# Fitting a nanobody to a helix and its neighboring strands

A tyrosine sits on a strand of this target, close enough to a helix that one binder side chain can touch both. Around it lie a short loop and further strands with backbone available for hydrogen bonding. The protein is a putative pterin-4-alpha-carbinolamine dehydratase from Flavobacteriaceae, possibly just one domain of it, and the binder is a nanobody.

Target sequence: MTKLDHAQIENLLQELDGWTYANGSIQKSFIFKDFKEAFSIMTRIAFEAEQQNHHPNWENVYNQLTIKLNTHDVGGITQNDFDLATAIEDITSKG

Starting nanobody: QVQLVESGGGLVQPGGSLRLSCAASGSDFSLQIYGWYRQAPGKQRELVAHITVGGKTDYADSVKGRFTISRDNAKNTVYLQMNSLKPEDTAVYYCNEPENFLTVGGKLIPIPGGSWGQGTQVTVSS

The two are predicted to dock like this:
């Protein structure tokens, strides 16, 4: 998988609402109604991550979920990170 | 470490216009999100507008239709065009590079970054 350059990351971030770039990762945080909703969403994301064979670095505290994506094998961001971010947006926007 | 310098404030009559600028350095500007905040005397600092990497914008209800946030990636600069100014808009205006967004019920709420400039004073009075 090919490491994306600055211009490629910029173009792909334009298609995502609220994802930010820092230290070689793209990231977004979510607040849900309660822990049950957060965990349910995490479970759905986990199945998608396994299907894509690409997994998030994430942290959950009660109803807050922070997700960070990068590709360790290339030391940066690849299309796999954006593919998973897109799926996460689909999952979280449909409730 | 990001450095943010606001400018363009001044004294203006009600109904007038001002354009604020925010010069950013020390970050990958085109990959970052920016917001404008304001703080009136005795009040908490409040979000006025934000703009995403892709140029999508959102505004506080009190300024919708009057203010426009924009960015120029070639100049590493964020703008706030303020039209139809009211005395209630009197405040010190700050730009900020948020650390992250919180998504609450489908709405994006920026989490302010730790660095703030001196801001630029906007005074709207007769």
């Amino acid at each position: 998988m090919t490491k994306l350059d600055h211009a490629q990351i910029e173009n792909l971030l334009q298609e995502l609402d609220g994802w930010t770039y820092a230290n070689g990762s793209i990231q977004k945080s979510f607040i849900f109604k309660d822990f049950k909703e957060a965990f349910s969403i995490m479970t759905r994301i986990a199945f998608e991550a396994e299907q894509q064979n690409h997994h998030p670095n994430w942290e959950n505290v009660y109803n807050q979920l922070t997700i960070k994506l990068n590709t360790h094998d290339v030391g940066g961001i690849t299309q796999n990170d954006f593919d998973l971010a897109t799926a996460i947006e689909d999952i979280t926007s449909k409730g | 470490q990001v450095q943010l310098v606001e400018s363009g404030g001044g004294l203006v009559q009600p109904g007038g216009s001002l354009r604020l600028s925010c010069a950013a350095s020390g970050s990958d500007f085109s990959l970052q999100i920016y917001g404008w905040y304001r703080q009136a005397p005795g009040k908490q600092r409040e979000l006025v507008a934000h703009i995403t990497v892709g140029g999508k914008t959102d505004y506080a209800d009190s300024v919708k239709g009057r203010f426009t946030i924009s960015r120029d990636n070639a100049k590493n600069t964020v703008y706030l065009q303020m039209n139809s100014l009211k005395p209630e808009d009197t405040a010190v205006y700050y730009c900020n590079e948020p650390e992250n967004f919180l998504t609450v019920g489908g709405k994006l709420i920026p989490i302010p970054g730790g660095s703030w400039g001196q801001g630029t004073q906007v005074t709207v009075s007769s």

The structures here are computer models, and every verdict on binding is a prediction drawn from them, not a measurement. Each variant is compared with the template, the best design so far. Residues are numbered sequentially along each chain, without an antibody numbering scheme.

## CDR3 along the strand

What happens when the nanobody takes I33L, L102R and T103V together? In CDR1, I33 rests on the target's T20. In CDR3, L102 touches target S29, I31 and Q64, while T103 touches F30 and pairs its backbone with S29 and I31. The variant comes out far behind in the prediction. It has no reliable placement on the target, so the loss cannot be traced to any one swap.

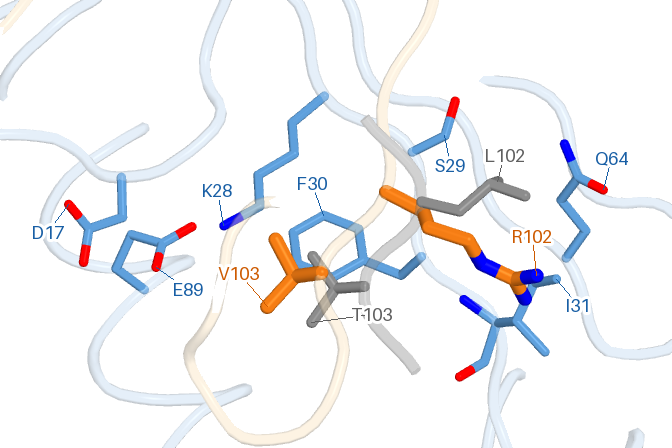
T103V and L102R laid onto the template's pose near target S29, F30 and I31, with old side chains gray, new ones orange and target residues blue. Dashes in these pictures mark polar contacts in a single prediction; the text counts only contacts that most of the models share.

What about F101S with L102I? Binder F101 leans on the target's G18 and shares a backbone hydrogen bond with S29, and L102 has the contacts just described. This pair is predicted to be helpful and becomes the template. S101 keeps the S29 bond and adds one to the backbone of G18. I102 retains leucine's partners and also reaches F30, which binder T103 stops touching. A small hydroxyl may suit the loop's polar backbone, and isoleucine often favors an extended chain, but the two effects cannot be separated.

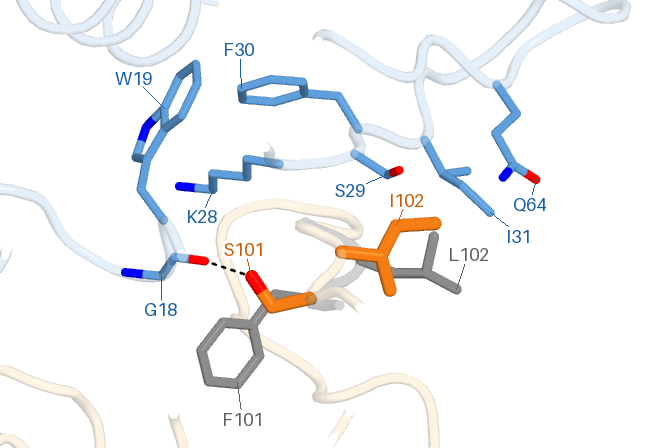
F101S and L102I with target G18, S29, F30 and I31.

How do T52Y, S101E and L108Y fare? Binder T52, in CDR2, only grazes the target's D17, S101 bonds to G18 and S29, and L108 lies against G18. The prediction puts this variant well behind, with no dependable pose. Crowding around the loop, or a negative charge near D17, could be responsible.

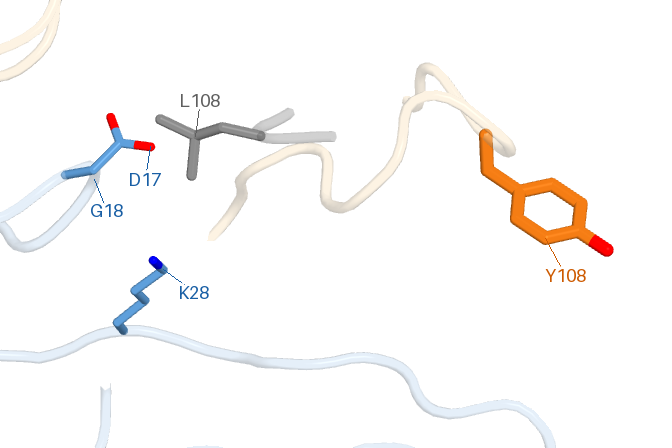
L108Y laid onto the template's pose beside target D17, G18 and K28.

## The helix and the strand beside it

Can the helix-facing side take S30L, T52L and V53P? Binder S30 touches and hydrogen-bonds to the target's E10, T52 brushes D17, and V53 nestles against L13 and Q14. Together the swaps are predicted to be very harmful, and the model cannot settle on a placement. Leucine cannot make serine's side-chain bond and proline restricts the backbone, though neither is isolated here.

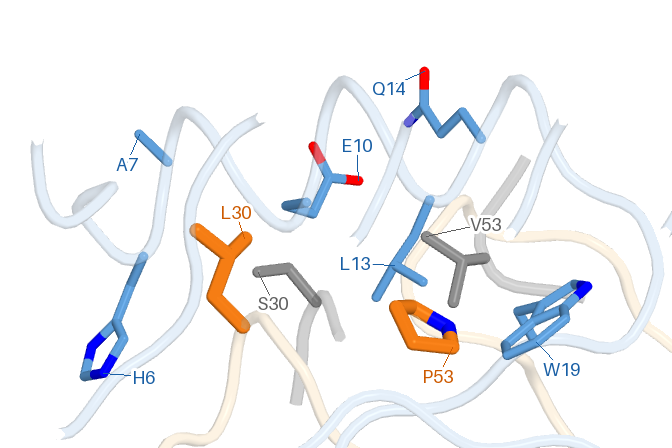
S30L and V53P near target E10, L13 and Q14.

What do S101Y, I102Y and T103V do to CDR3? Binder S101 bonds to target G18 and S29, and I102 covers S29, F30, I31 and Q64. T103 now hydrogen-bonds to K28 as well as pairing with S29 and I31. The variant falls far behind in the prediction and lacks a trustworthy pose. Adjacent aromatic rings may be hard to fit while the backbone stays paired with the strand.

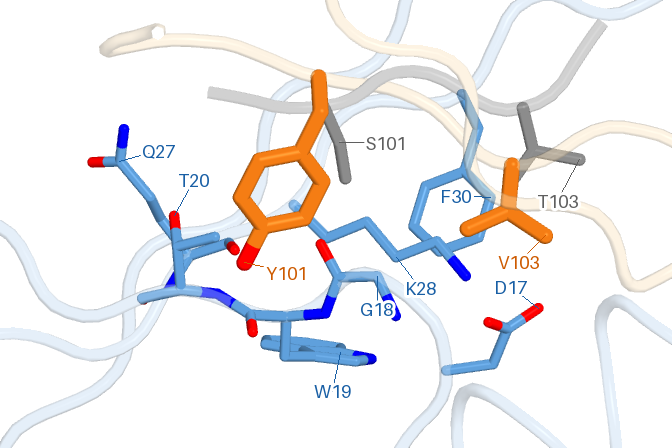
S101Y and T103V laid onto the template's pose near target G18, K28 and F30.

What does S30G do alone? It removes the binder side chain that touches and bonds to the target's E10. The swap is predicted to be harmful. Glycine hardly reaches E10, and other helix contacts disappear too: binder D28 leaves H6, and V53 leaves Q14. The serine's bond to glutamate probably helps seat the nanobody against the helix.

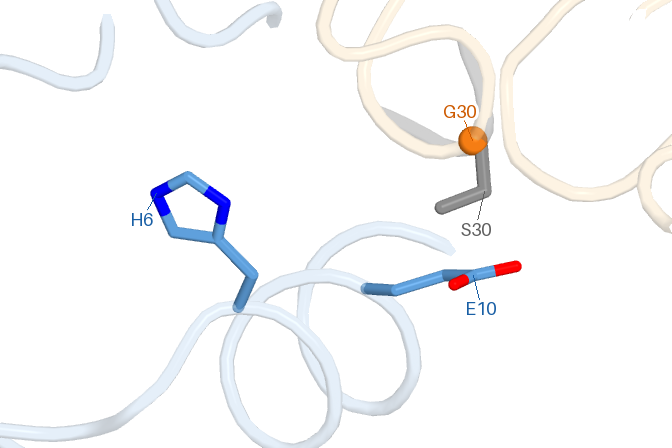
S30G with target H6 and E10.

How does S30Y do alongside I33H? The serine is the same partner of target E10, and binder I33 lies on G18 and T20. This pair comes out far behind in the prediction. Y30 touches E10 without a hydrogen bond, while H33 keeps T20, gives up G18 and bonds to the backbone of W19. Binder D28 gains a bond to H6 and E99 a backbone bond to T20, but L31 loses L13 and V53 loses Q14. The new polar contacts apparently do not make up for a looser fit on the helix.

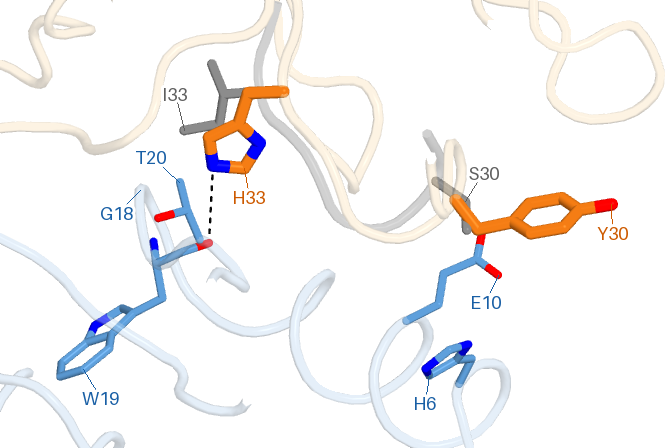
S30Y and I33H with target E10, G18, W19 and T20.

What follows from D28S with V53P? Binder D28 rests on the target's H6, and V53 on L13 and Q14. A large loss is predicted, with no clear binding geometry. Both variants carrying P53 end this way, which casts suspicion on proline without proving it the cause.

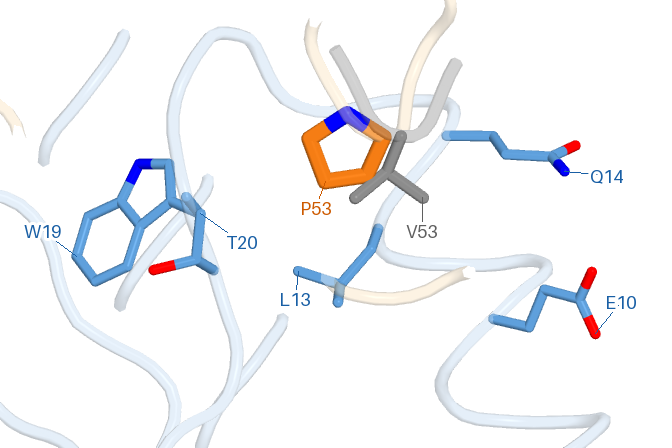
V53P near target E10, L13 and Q14.

## Side chains on the strand and the helix

What if I102Y and T103V come with S101 left in place? Binder I102 spans target S29 to I31 and Q64, and T103 bonds to K28, S29 and I31. The variant again lands far behind in the prediction, without a stable placement. These two swaps are therefore enough for a large predicted loss, even without S101Y.

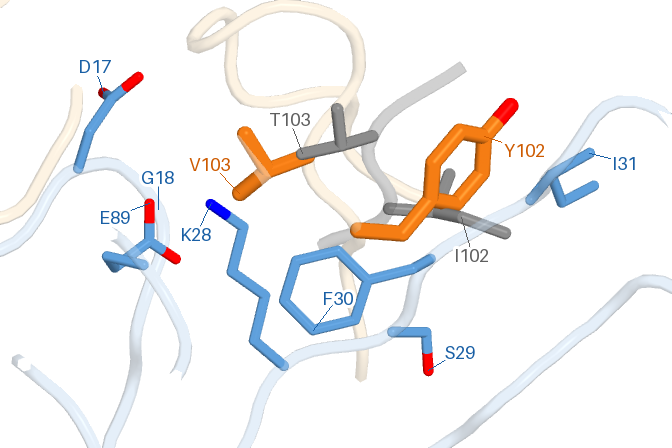
I102Y and T103V laid onto the template's pose near target K28, S29, F30 and I31.

What does one extra carbon do in V53I? The binder's valine touches the target's L13 and Q14. Isoleucine comes out behind in the prediction. It touches the same residues, so the contacts do not explain the loss, although the space may simply fit valine better.

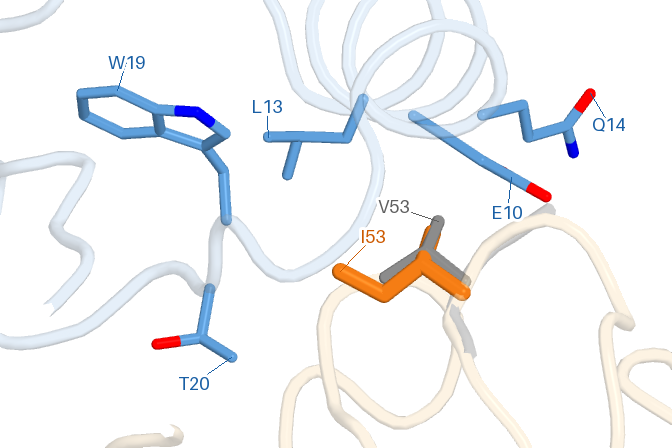
V53I against target L13 and Q14.

How about valine twice, in S101V and T103V? Binder S101 bonds to target G18 and T103 to K28, and both pair with the strand's backbone. The combination is predicted to be strongly harmful, and its pose is uncertain. Both hydroxyls are gone, which may matter. Every variant containing T103V has fared this badly, but always in the company of other swaps.

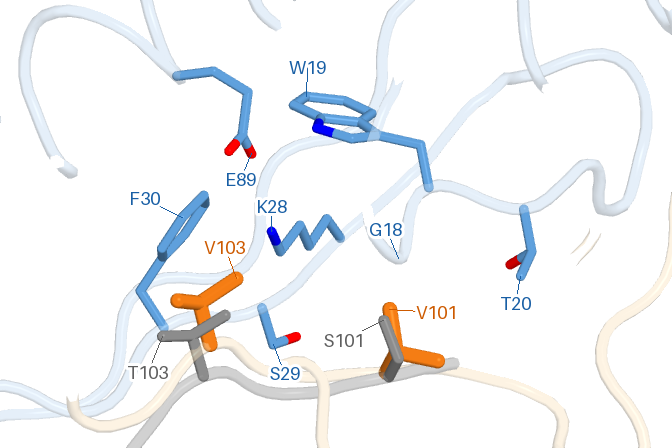
S101V and T103V laid onto the template's pose near target G18, K28 and S29.

What does S101W do by itself? The binder's serine bonds to the backbones of target G18 and S29. Tryptophan finishes far behind in the prediction. It keeps the S29 bond but loses the one to G18, and its neighbors slip: binder N100 leaves Q27, I102 leaves Q64, and T103 loses its bond to K28. The starting phenylalanine shows that a ring can sit here, but the larger indole seems to disturb CDR3.

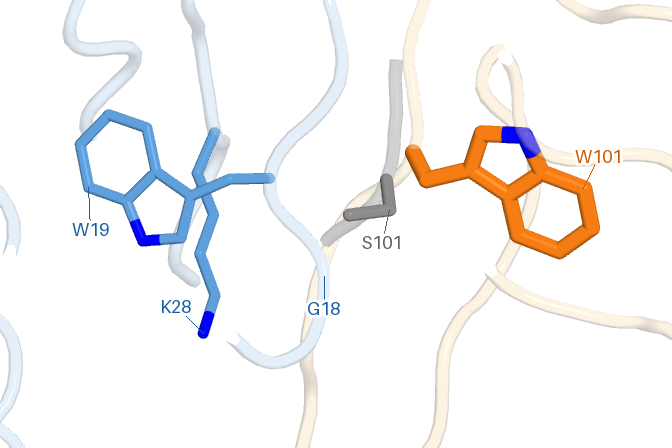
S101W with target G18, W19 and K28.

## Around the target's Y21

What comes of S30R, L31K and K56Q? Binder S30 bonds to the target's E10, and K56 forms a salt bridge with D17. L31 sits among H6, I9, E10, L13 and Y21, spanning helix and strand. The prediction places this variant far behind and offers no convincing pose. Lysine probably suits that largely nonpolar patch poorly, and glutamine cannot form the salt bridge, but the blame cannot be divided.

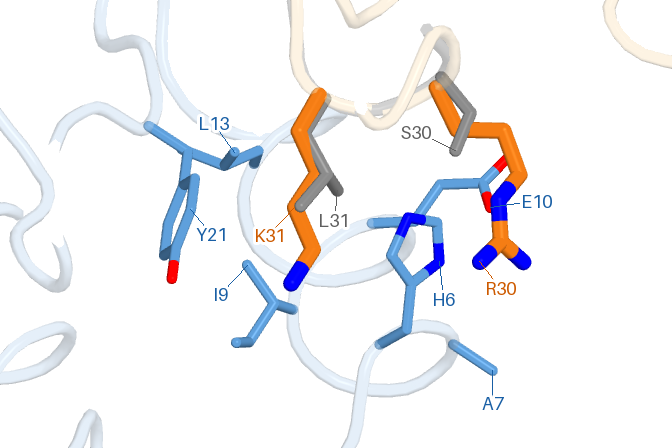
S30R and L31K laid onto the template's pose near target I9, E10, L13 and Y21.

And Q32H, one position along? Binder Q32 hydrogen-bonds to the backbone of the target's Y21. Histidine comes out ahead in the prediction and joins the template. It keeps that bond and also rests against Y21. Binder L31 gains a backbone bond to T20, while framework residue N73 loses its bond to E10. The likely advantage is a polar ring that offers both a hydrogen bond and a flat surface for contact.

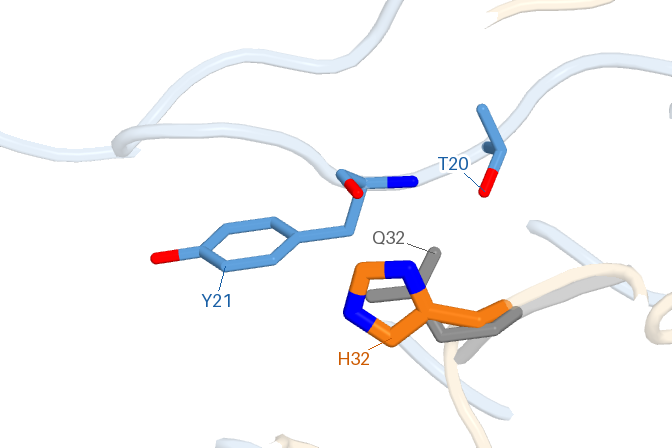
Q32H with target T20 and Y21.

## CDR3 near the target's K28 and F30

Where do S30G, V53I and T103M lead? In this template, binder S30 bonds to target H6 and E10, V53 touches L13 and Q14, and T103 bonds to K28, S29 and I31. The set is predicted to be very harmful, leaving the placement unresolved. S30G and V53I each came out behind alone, so the result says little about methionine.

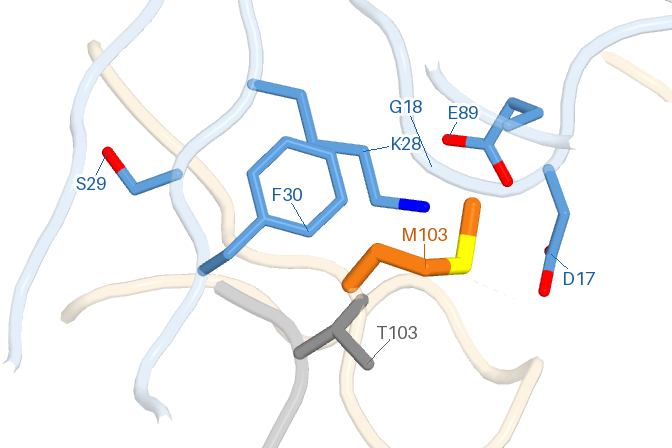
T103M laid onto the template's pose near target K28, S29 and F30.

What about P98W, T103M and I109V? Binder P98 and I109 have no lasting contact with the target, while T103 has its bonds to K28, S29 and I31. This variant comes out far ahead in the prediction and becomes the template. M103 keeps the backbone pairing and trades the K28 hydrogen bond for close contact with K28 and F30. Binder K56 regains its salt bridge with D17, and I102 leaves Q64. Methionine's flexible chain plausibly suits the lysine's hydrocarbon stem and the phenylalanine ring. W98 and V109 still make no steady contact, but they could reshape CDR3, so the credit belongs to the set.

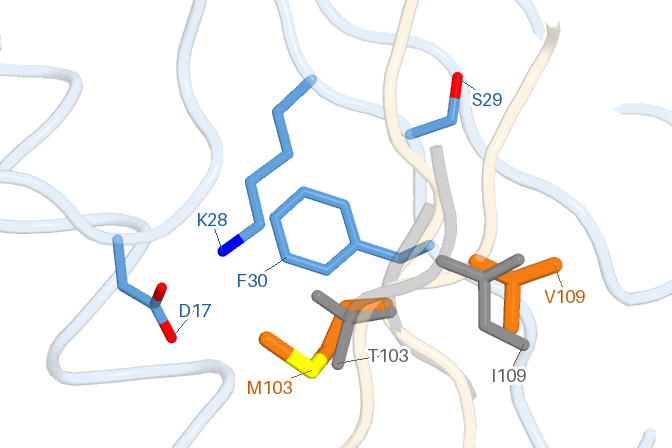
T103M and I109V with target D17, K28, S29 and F30.

## What this target wants

The best design carries Q32H, P98W, F101S, L102I, T103M and I109V. It comes out far ahead of the start in the prediction, with a confidently modeled interface.

Final nanobody: QVQLVESGGGLVQPGGSLRLSCAASGSDFSLHIYGWYRQAPGKQRELVAHITVGGKTDYADSVKGRFTISRDNAKNTVYLQMNSLKPEDTAVYYCNEWENSIMVGGKLVPIPGGSWGQGTQVTVSS

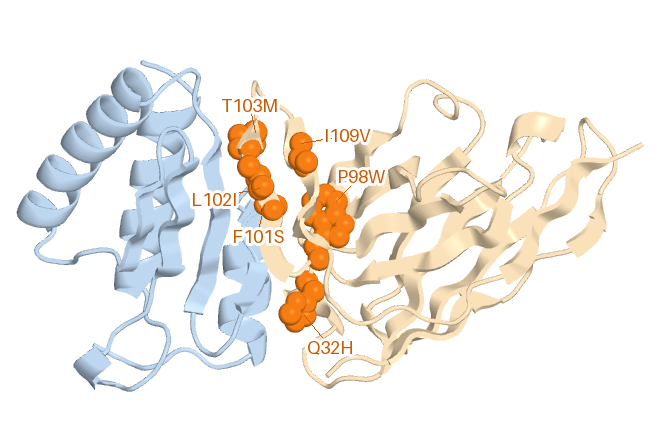
The final complex, with the target pale blue, the binder pale orange and side chains that differ from the start as orange spheres.

On the helix side, the predictions favor a small hydrogen-bonding serine at binder position 30, facing E10, and valine at 53, against L13 and Q14. Leucine at 31 bridges the helix and Y21, histidine at 32 rests on that tyrosine, and isoleucine at 33 covers G18 and T20. Lysine at 56 complements D17.

In CDR3, the favored designs keep their backbone paired with the target's S29 and I31. Serine at 101 reaches the G18 backbone, isoleucine at 102 lies along the strand, and methionine at 103, accompanied by W98 and V109, covers K28 and F30.

The clearest swaps to avoid are S30G, V53I and especially S101W, each predicted to be harmful alone. Proline at 53, valine at 103, tyrosine or arginine at 102, bulky residues at 30 and lysine at 31 also look unfavorable, though they appear only in combinations.